A binder for the Hpt domain-containing protein of Poseidonocella sedimentorum faces a mixed chemical problem. The site is built from helices on which methionine, leucine and tryptophan side chains lie among numerous glutamates and a few arginines. A partner must cover the nonpolar surface without stripping nearby charges of water and leaving them unpaired. All structures and binding outcomes here are predictions, with no experimental measurement behind them.

The target sequence is: MGKVSELRRTECAGLEAAPLEILTRVLDPYQAEEVLCNALEELAVRLGHLERICAARDEAGIRMAASGVSKVAGRLGMIRLVQVAGDLQQSLSNDDQVARAAIEARLMRLGEASLMAFWERQEYGC

The starting binder, a nanobody, is: DVQLVESGGGLVQAGGSLGLSCAASGTFASINAMGWYRQAPGKQREMVATSMSGGSPYYADSAKGRFTISRDNAKNTVYLQMNSLKPEDTAVYYCNYRFFGSGGRPLSYWGQGTQVTVSS

Structure prediction before any mutation:
């Protein structure tokens, strides 16, 4: 990878987390990349599922899907995503449909930004 | 697999405008990125603009304020409106589609490219 685009890597991540750096503390670089890619694919699957569940307004499903996103995000060190997933779960207890819809939208945007940051890294070593 | 077809390139005067489109066909993931990269002679290919499937746009600094990316998910099509074109924007513009395949494989598909030439 080299040191090129250190500033770009920060911009691409958008979350100020460095998941690959966290993983390389305990894994060699090749294993860390494989674990990262698998976790990001799981995140993409879970985000797609969450989007469908939110459209169906299935509250129990939303709670479970948000929990799944939170667990994957936690393994990746995506602190903001974990927080927003928790906010979504709490919003289901508050019976505030407007707040819930806003949190759902933020969760989807933040999840997609995380995937975008990784795809930028694939193209430019980000 | 995914096939990408670009259109809309051509020759335009500096200060002019040009619209690019890219239609994707094949099997798609619900969470994906579609966007535009460009490569000028002797330079590395660079991102110009990318739109996430949820609609969030991302722009290179050189494109901000001049270019607008949009997409129509029903048609699996991404558009790039380029305004205030400069000779430095002369390049082959490539459509790109990315998603994660099974087993966590990051997959990337590219179009054949369309030439944009901006005359001074």

Residues are numbered sequentially along each chain, not by an antibody scheme. The binder initially meets the target through its three loops, CDR1 to CDR3, and part of its framework. Each variant is made from, and compared with, the best design so far, called the parent sequence.

## Aspartate in place of Gly55

Gly55, in the binder's CDR2, lightly touches target Glu112. The aspartate form is predicted to grip the target far less tightly, and the parent sequence stands. No reliable pose emerges. A carboxylate here would probably repel Glu112, and the loop may also need glycine's flexibility.

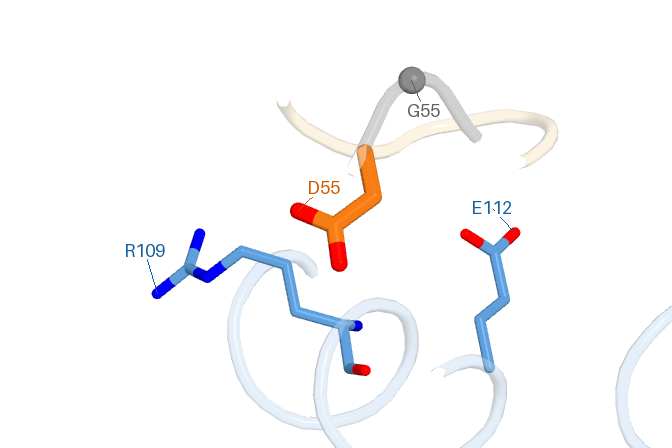
Aspartate in place of Gly55 near target Arg109 and Glu112, with the old side chain gray, the new one orange and target residues blue. Only one of the repeated predictions is pictured each time, with dashes for its possible hydrogen bonds; the text counts only contacts that most of the models share.

## Isoleucine in place of Met52

Met52 of CDR2 rests against target Glu112, Met116 and Trp119. From what the model says, isoleucine likely diminishes binding greatly, so methionine stays. The variant cannot be placed with confidence. Although both residues are nonpolar, the shorter, branched isoleucine may be unable to follow the surface as methionine does.

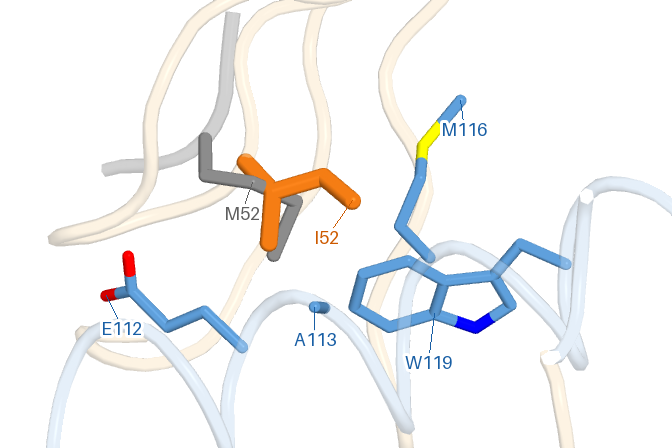
Isoleucine in place of Met52, overlaid on the parent pose, with target Glu112, Met116 and Trp119.

## Valine in place of Ser30

Ser30, in CDR1, grazes target Gly48 and Arg52. The modelled interaction of the valine variant loses strength against the parent sequence, and the mutation is dropped. Its pose is uncertain, and such faint original contacts explain little, though a hydroxyl may suit this polar edge better.

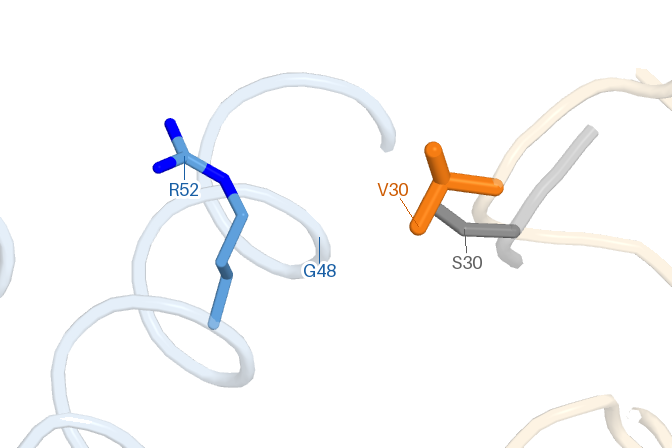
Valine in place of Ser30, with target Gly48 and Arg52.

## Threonine in place of Arg98

Arg98, in CDR3, lies against target Trp119 and hydrogen-bonds to its backbone. The predicted affinity conferred by threonine trails far behind that of the parent sequence, which is kept. No dependable complex is obtained. Short and partly polar, threonine probably offers the tryptophan ring too little nonpolar surface to make up for arginine's contacts.

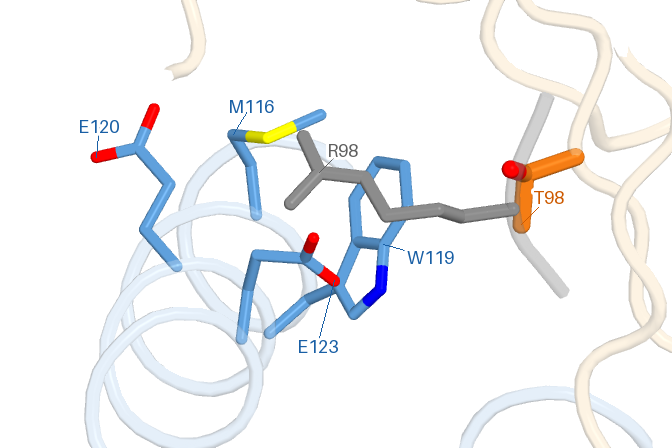
Threonine in place of Arg98, with target Met116, Trp119, Glu120 and Glu123.

## Isoleucine in place of Arg98

This mutation removes the same arginine, with its packing and backbone hydrogen bond at target Trp119. The isoleucine form is predicted to grip the target far more tightly and becomes the parent sequence.

Ile98 packs against Trp119 without the hydrogen bond, and the pose shifts. The backbones of binder Gly101 and Ser102 now bond to target Glu41. In exchange, binder Ile31 leaves target Ala44, binder Ala33 and Met52 leave Trp119, and binder Asp61 approaches the like charge of target Glu6. Since threonine is also branched, isoleucine's advantage probably lies in its larger, wholly nonpolar side chain, together with the reseating of CDR3.

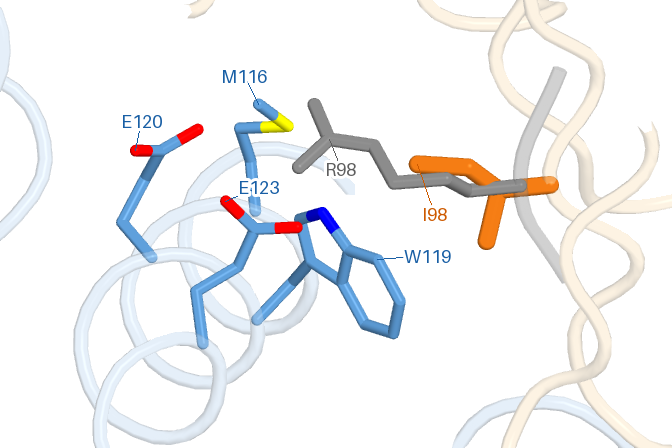
Isoleucine in place of Arg98, with target Met116, Trp119, Glu120 and Glu123.

## Tyrosine in place of Gly54

Gly54 of CDR2 makes a backbone hydrogen bond to target Glu112. According to the model, tyrosine likely weakens binding severely, and glycine is retained. The variant has no trustworthy pose. A bulky ring plausibly prevents the close approach that this backbone bond requires.

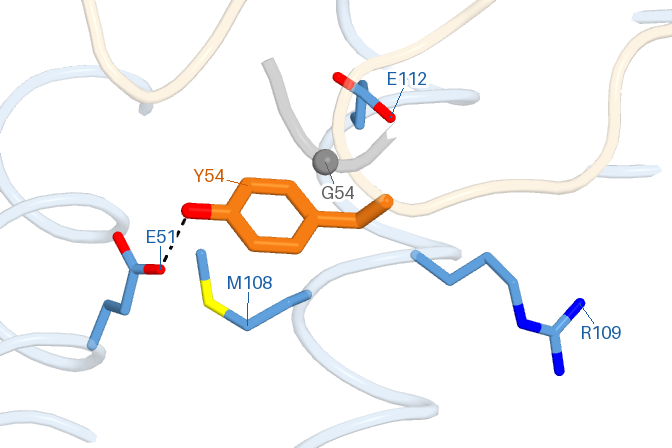
Tyrosine in place of Gly54, with target Met108, Arg109 and Glu112.

## Glutamate in place of Gly101

In CDR3, Gly101 bonds through its backbone to target Glu41. The computed interaction of the glutamate variant loses much strength against the parent sequence, so the mutation is discarded. No convincing arrangement is found. The new side chain would bring both bulk and negative charge to a loop already close to a carboxylate, and either could dislodge it.

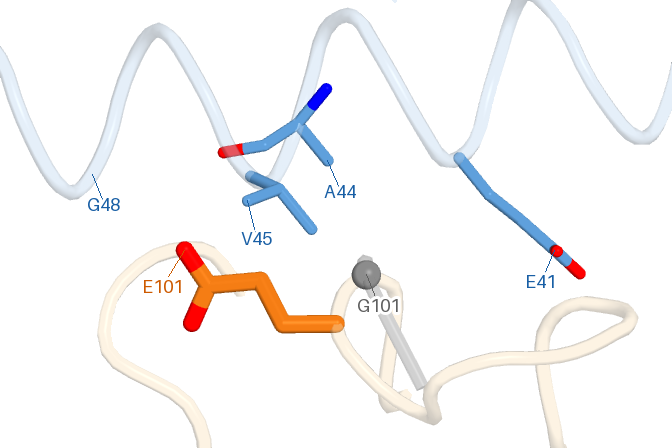
Glutamate in place of Gly101, with target Glu41, Ala44 and Val45.

## Valine in place of Thr50

Thr50, in CDR2, packs against target Met116. The affinity expected with valine falls far short of that of the parent sequence, and threonine remains. The pose is unresolved. Valine has nearly the same shape and should suit a methionine, so the contacts do not explain the loss; threonine's hydroxyl may have a structural role.

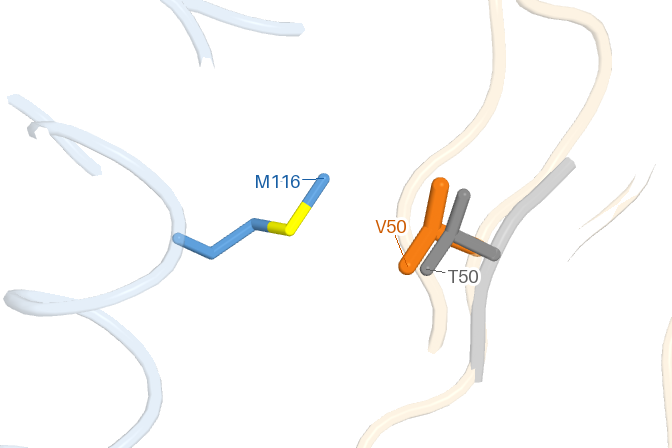
Valine in place of Thr50, overlaid on the parent pose, with target Met116.

## Lysine in place of Ser56

Ser56 of CDR2 only brushes target Arg109. The lysine form is predicted to hold the target far less tightly and is not carried forward. The model settles on no firm pose. A long cationic side chain beside an arginine suggests repulsion, perhaps with crowding.

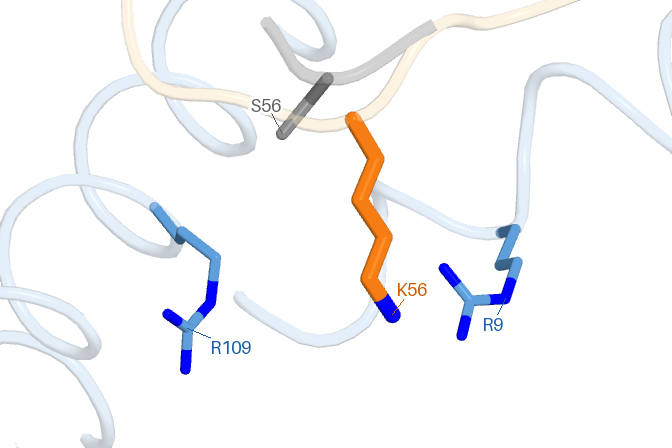
Lysine in place of Ser56, overlaid on the parent pose, with target Arg9 and Arg109.

## Glutamate in place of Gly104

Gly104, in CDR3, makes glancing contact with target Cys37, Asn38 and Glu41. From what the model says, glutamate likely enhances binding, and this variant becomes the parent sequence. Glu104 touches the same residues just as lightly, while in CDR2 binder Tyr58 gains packing against target Ala113. No new bond at position 104 explains the gain. Replacing glycine may steady the loop, with the carboxylate left in solvent.

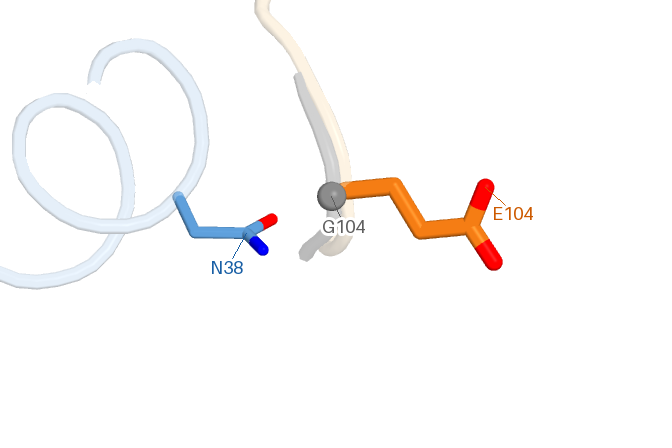
Glutamate in place of Gly104, with target Asn38.

## Tyrosine in place of Phe100

Phe100 of CDR3 nestles against target Leu115 and Trp119. The predicted interaction of the tyrosine variant is much weaker than that of the parent sequence, so phenylalanine is kept. No secure pose results. The only addition is a hydroxyl, which probably finds neither room nor a hydrogen-bond partner among these nonpolar neighbours.

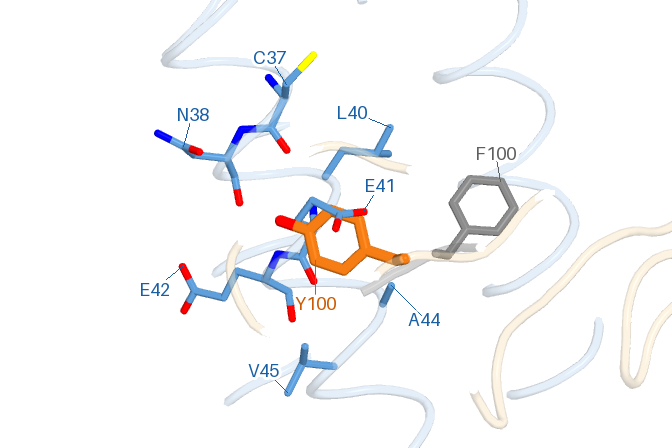
Tyrosine in place of Phe100, overlaid on the parent pose, with target Leu40, Glu41 and Ala44.

## Asparagine in place of Arg105

Arg105, also in CDR3, forms a salt bridge with target Glu33 and lies along target Cys37. The computed affinity conferred by asparagine trails that of the parent sequence by a wide margin, and arginine stays. The variant lacks a reliable pose. Neutral and shorter, asparagine cannot form the salt bridge and probably misses the cysteine too.

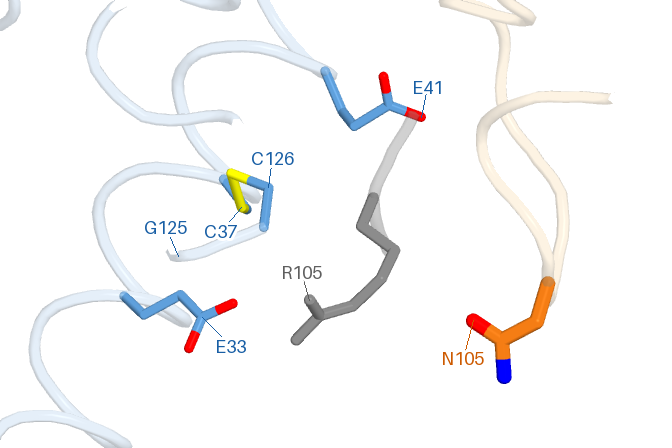
Asparagine in place of Arg105, overlaid on the parent pose, with target Glu33, Cys37 and Glu41.

## Alanine in place of Ser56

This mutation removes the hydroxyl of binder Ser56, a residue in marginal contact with target Arg109. The alanine form is predicted to grip the target about as tightly, and the parent sequence is unchanged. Ala56 makes no persistent contact with the target. The hydroxyl thus seems dispensable, and lysine's penalty more likely reflects its own charge or length.

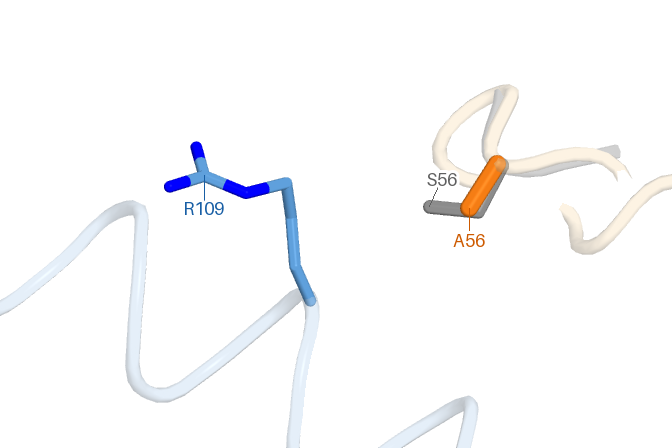
Alanine in place of Ser56, with target Arg109.

## Arginine in place of Met52

In the current pose, binder Met52 lies against target Glu112 and Met116. The model indicates that arginine likely diminishes binding greatly, and the mutation is set aside. No confident pose supports a salt bridge to Glu112. Taken with isoleucine, this suggests that the position needs a side chain both unbranched and uncharged.

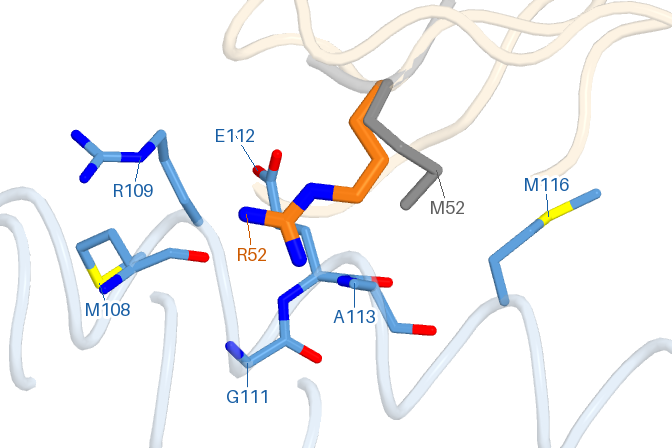
Arginine in place of Met52, overlaid on the parent pose, with target Arg109, Glu112 and Met116.

## Aspartate in place of Thr50

Binder Thr50 still rests on target Met116. The modelled interaction of the aspartate variant loses a great deal of strength, so the parent sequence holds. Its placement is uncertain. Burying a charge against methionine is probably costly, but nonpolar valine also fares badly, so the position may need threonine's particular combination of methyl and hydroxyl.

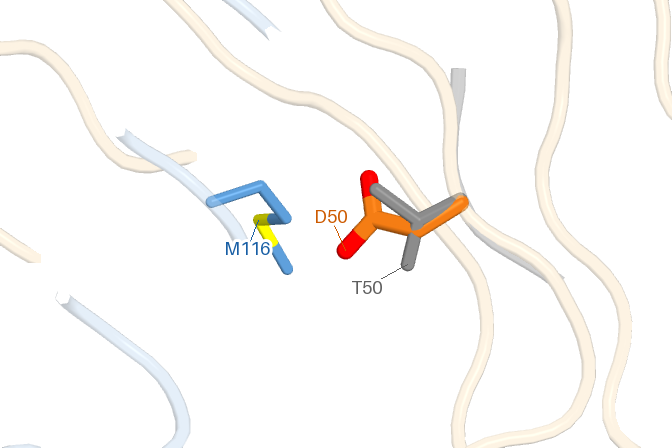
Aspartate in place of Thr50, overlaid on the parent pose, with target Met116.

## Phenylalanine in place of Tyr58

Tyr58, in CDR2, packs against target Ala113. The predicted affinity conferred by phenylalanine exceeds that of the parent sequence, and the mutation is adopted. Phe58 keeps the same contact, so no new interaction accounts for the gain. The ring appears sufficient, and losing the hydroxyl may make it easier to bury.

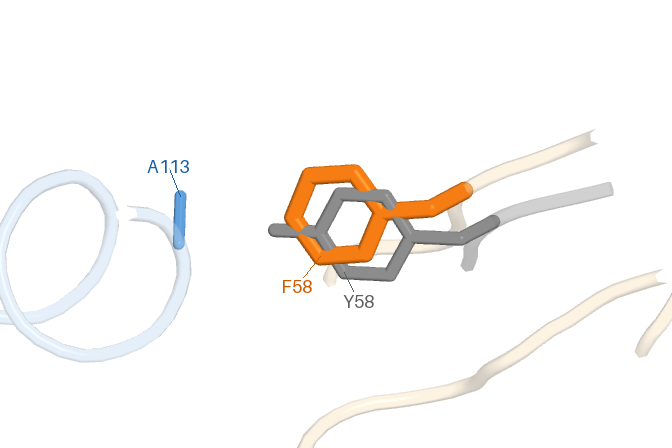
Phenylalanine in place of Tyr58, with target Ala113.

## What the target wants from a binder

The best design carries isoleucine in place of Arg98, glutamate in place of Gly104 and phenylalanine in place of Tyr58. It is predicted to bind far better than the starting nanobody, with a confidently modelled interface.

Its sequence is: DVQLVESGGGLVQAGGSLGLSCAASGTFASINAMGWYRQAPGKQREMVATSMSGGSPFYADSAKGRFTISRDNAKNTVYLQMNSLKPEDTAVYYCNYIFFGSGERPLSYWGQGTQVTVSS

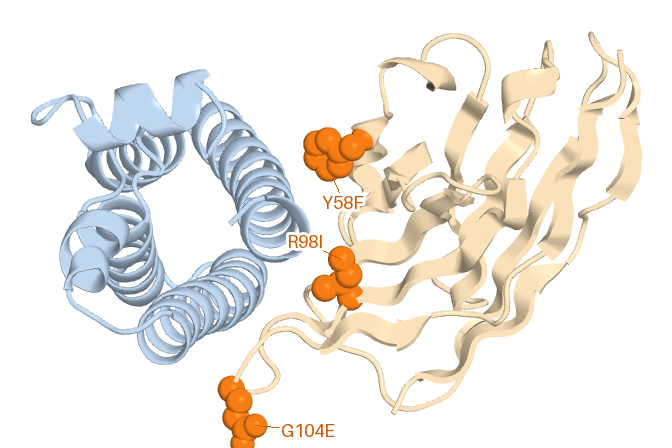
The final complex, with the target pale blue, the binder pale orange and side chains that differ from the start as orange spheres.

The predictions favor a closely fitted nonpolar core over target Ala113, Leu115, Met116 and Trp119. In the binder, this means isoleucine at 98, rings without hydroxyls at 58 and 100, flexible methionine at 52 and threonine at 50. Nonpolar character alone seems insufficient, since isoleucine at 52 and valine at 50 both lower the predicted affinity sharply.

Around this core, the predictions favor partners for the target's glutamates. Binder Ser53 and the Gly54 backbone bond to target Glu112, the backbone of binder residues 101 to 103 holds target Glu41, and framework Tyr37 bonds to target Glu120. Binder Arg105 bridges target Glu33 and Glu123, a role that appears to need a long cationic side chain.

The predictions argue for keeping binder glycines 54, 55 and 101, and against valine at 30, a short polar residue at 98, charge at 50 or 52, and lysine at 56 beside target Arg109. What latitude the variants reveal lies at the margins, where binder position 56 accepts alanine and position 104 favors glutamate over glycine.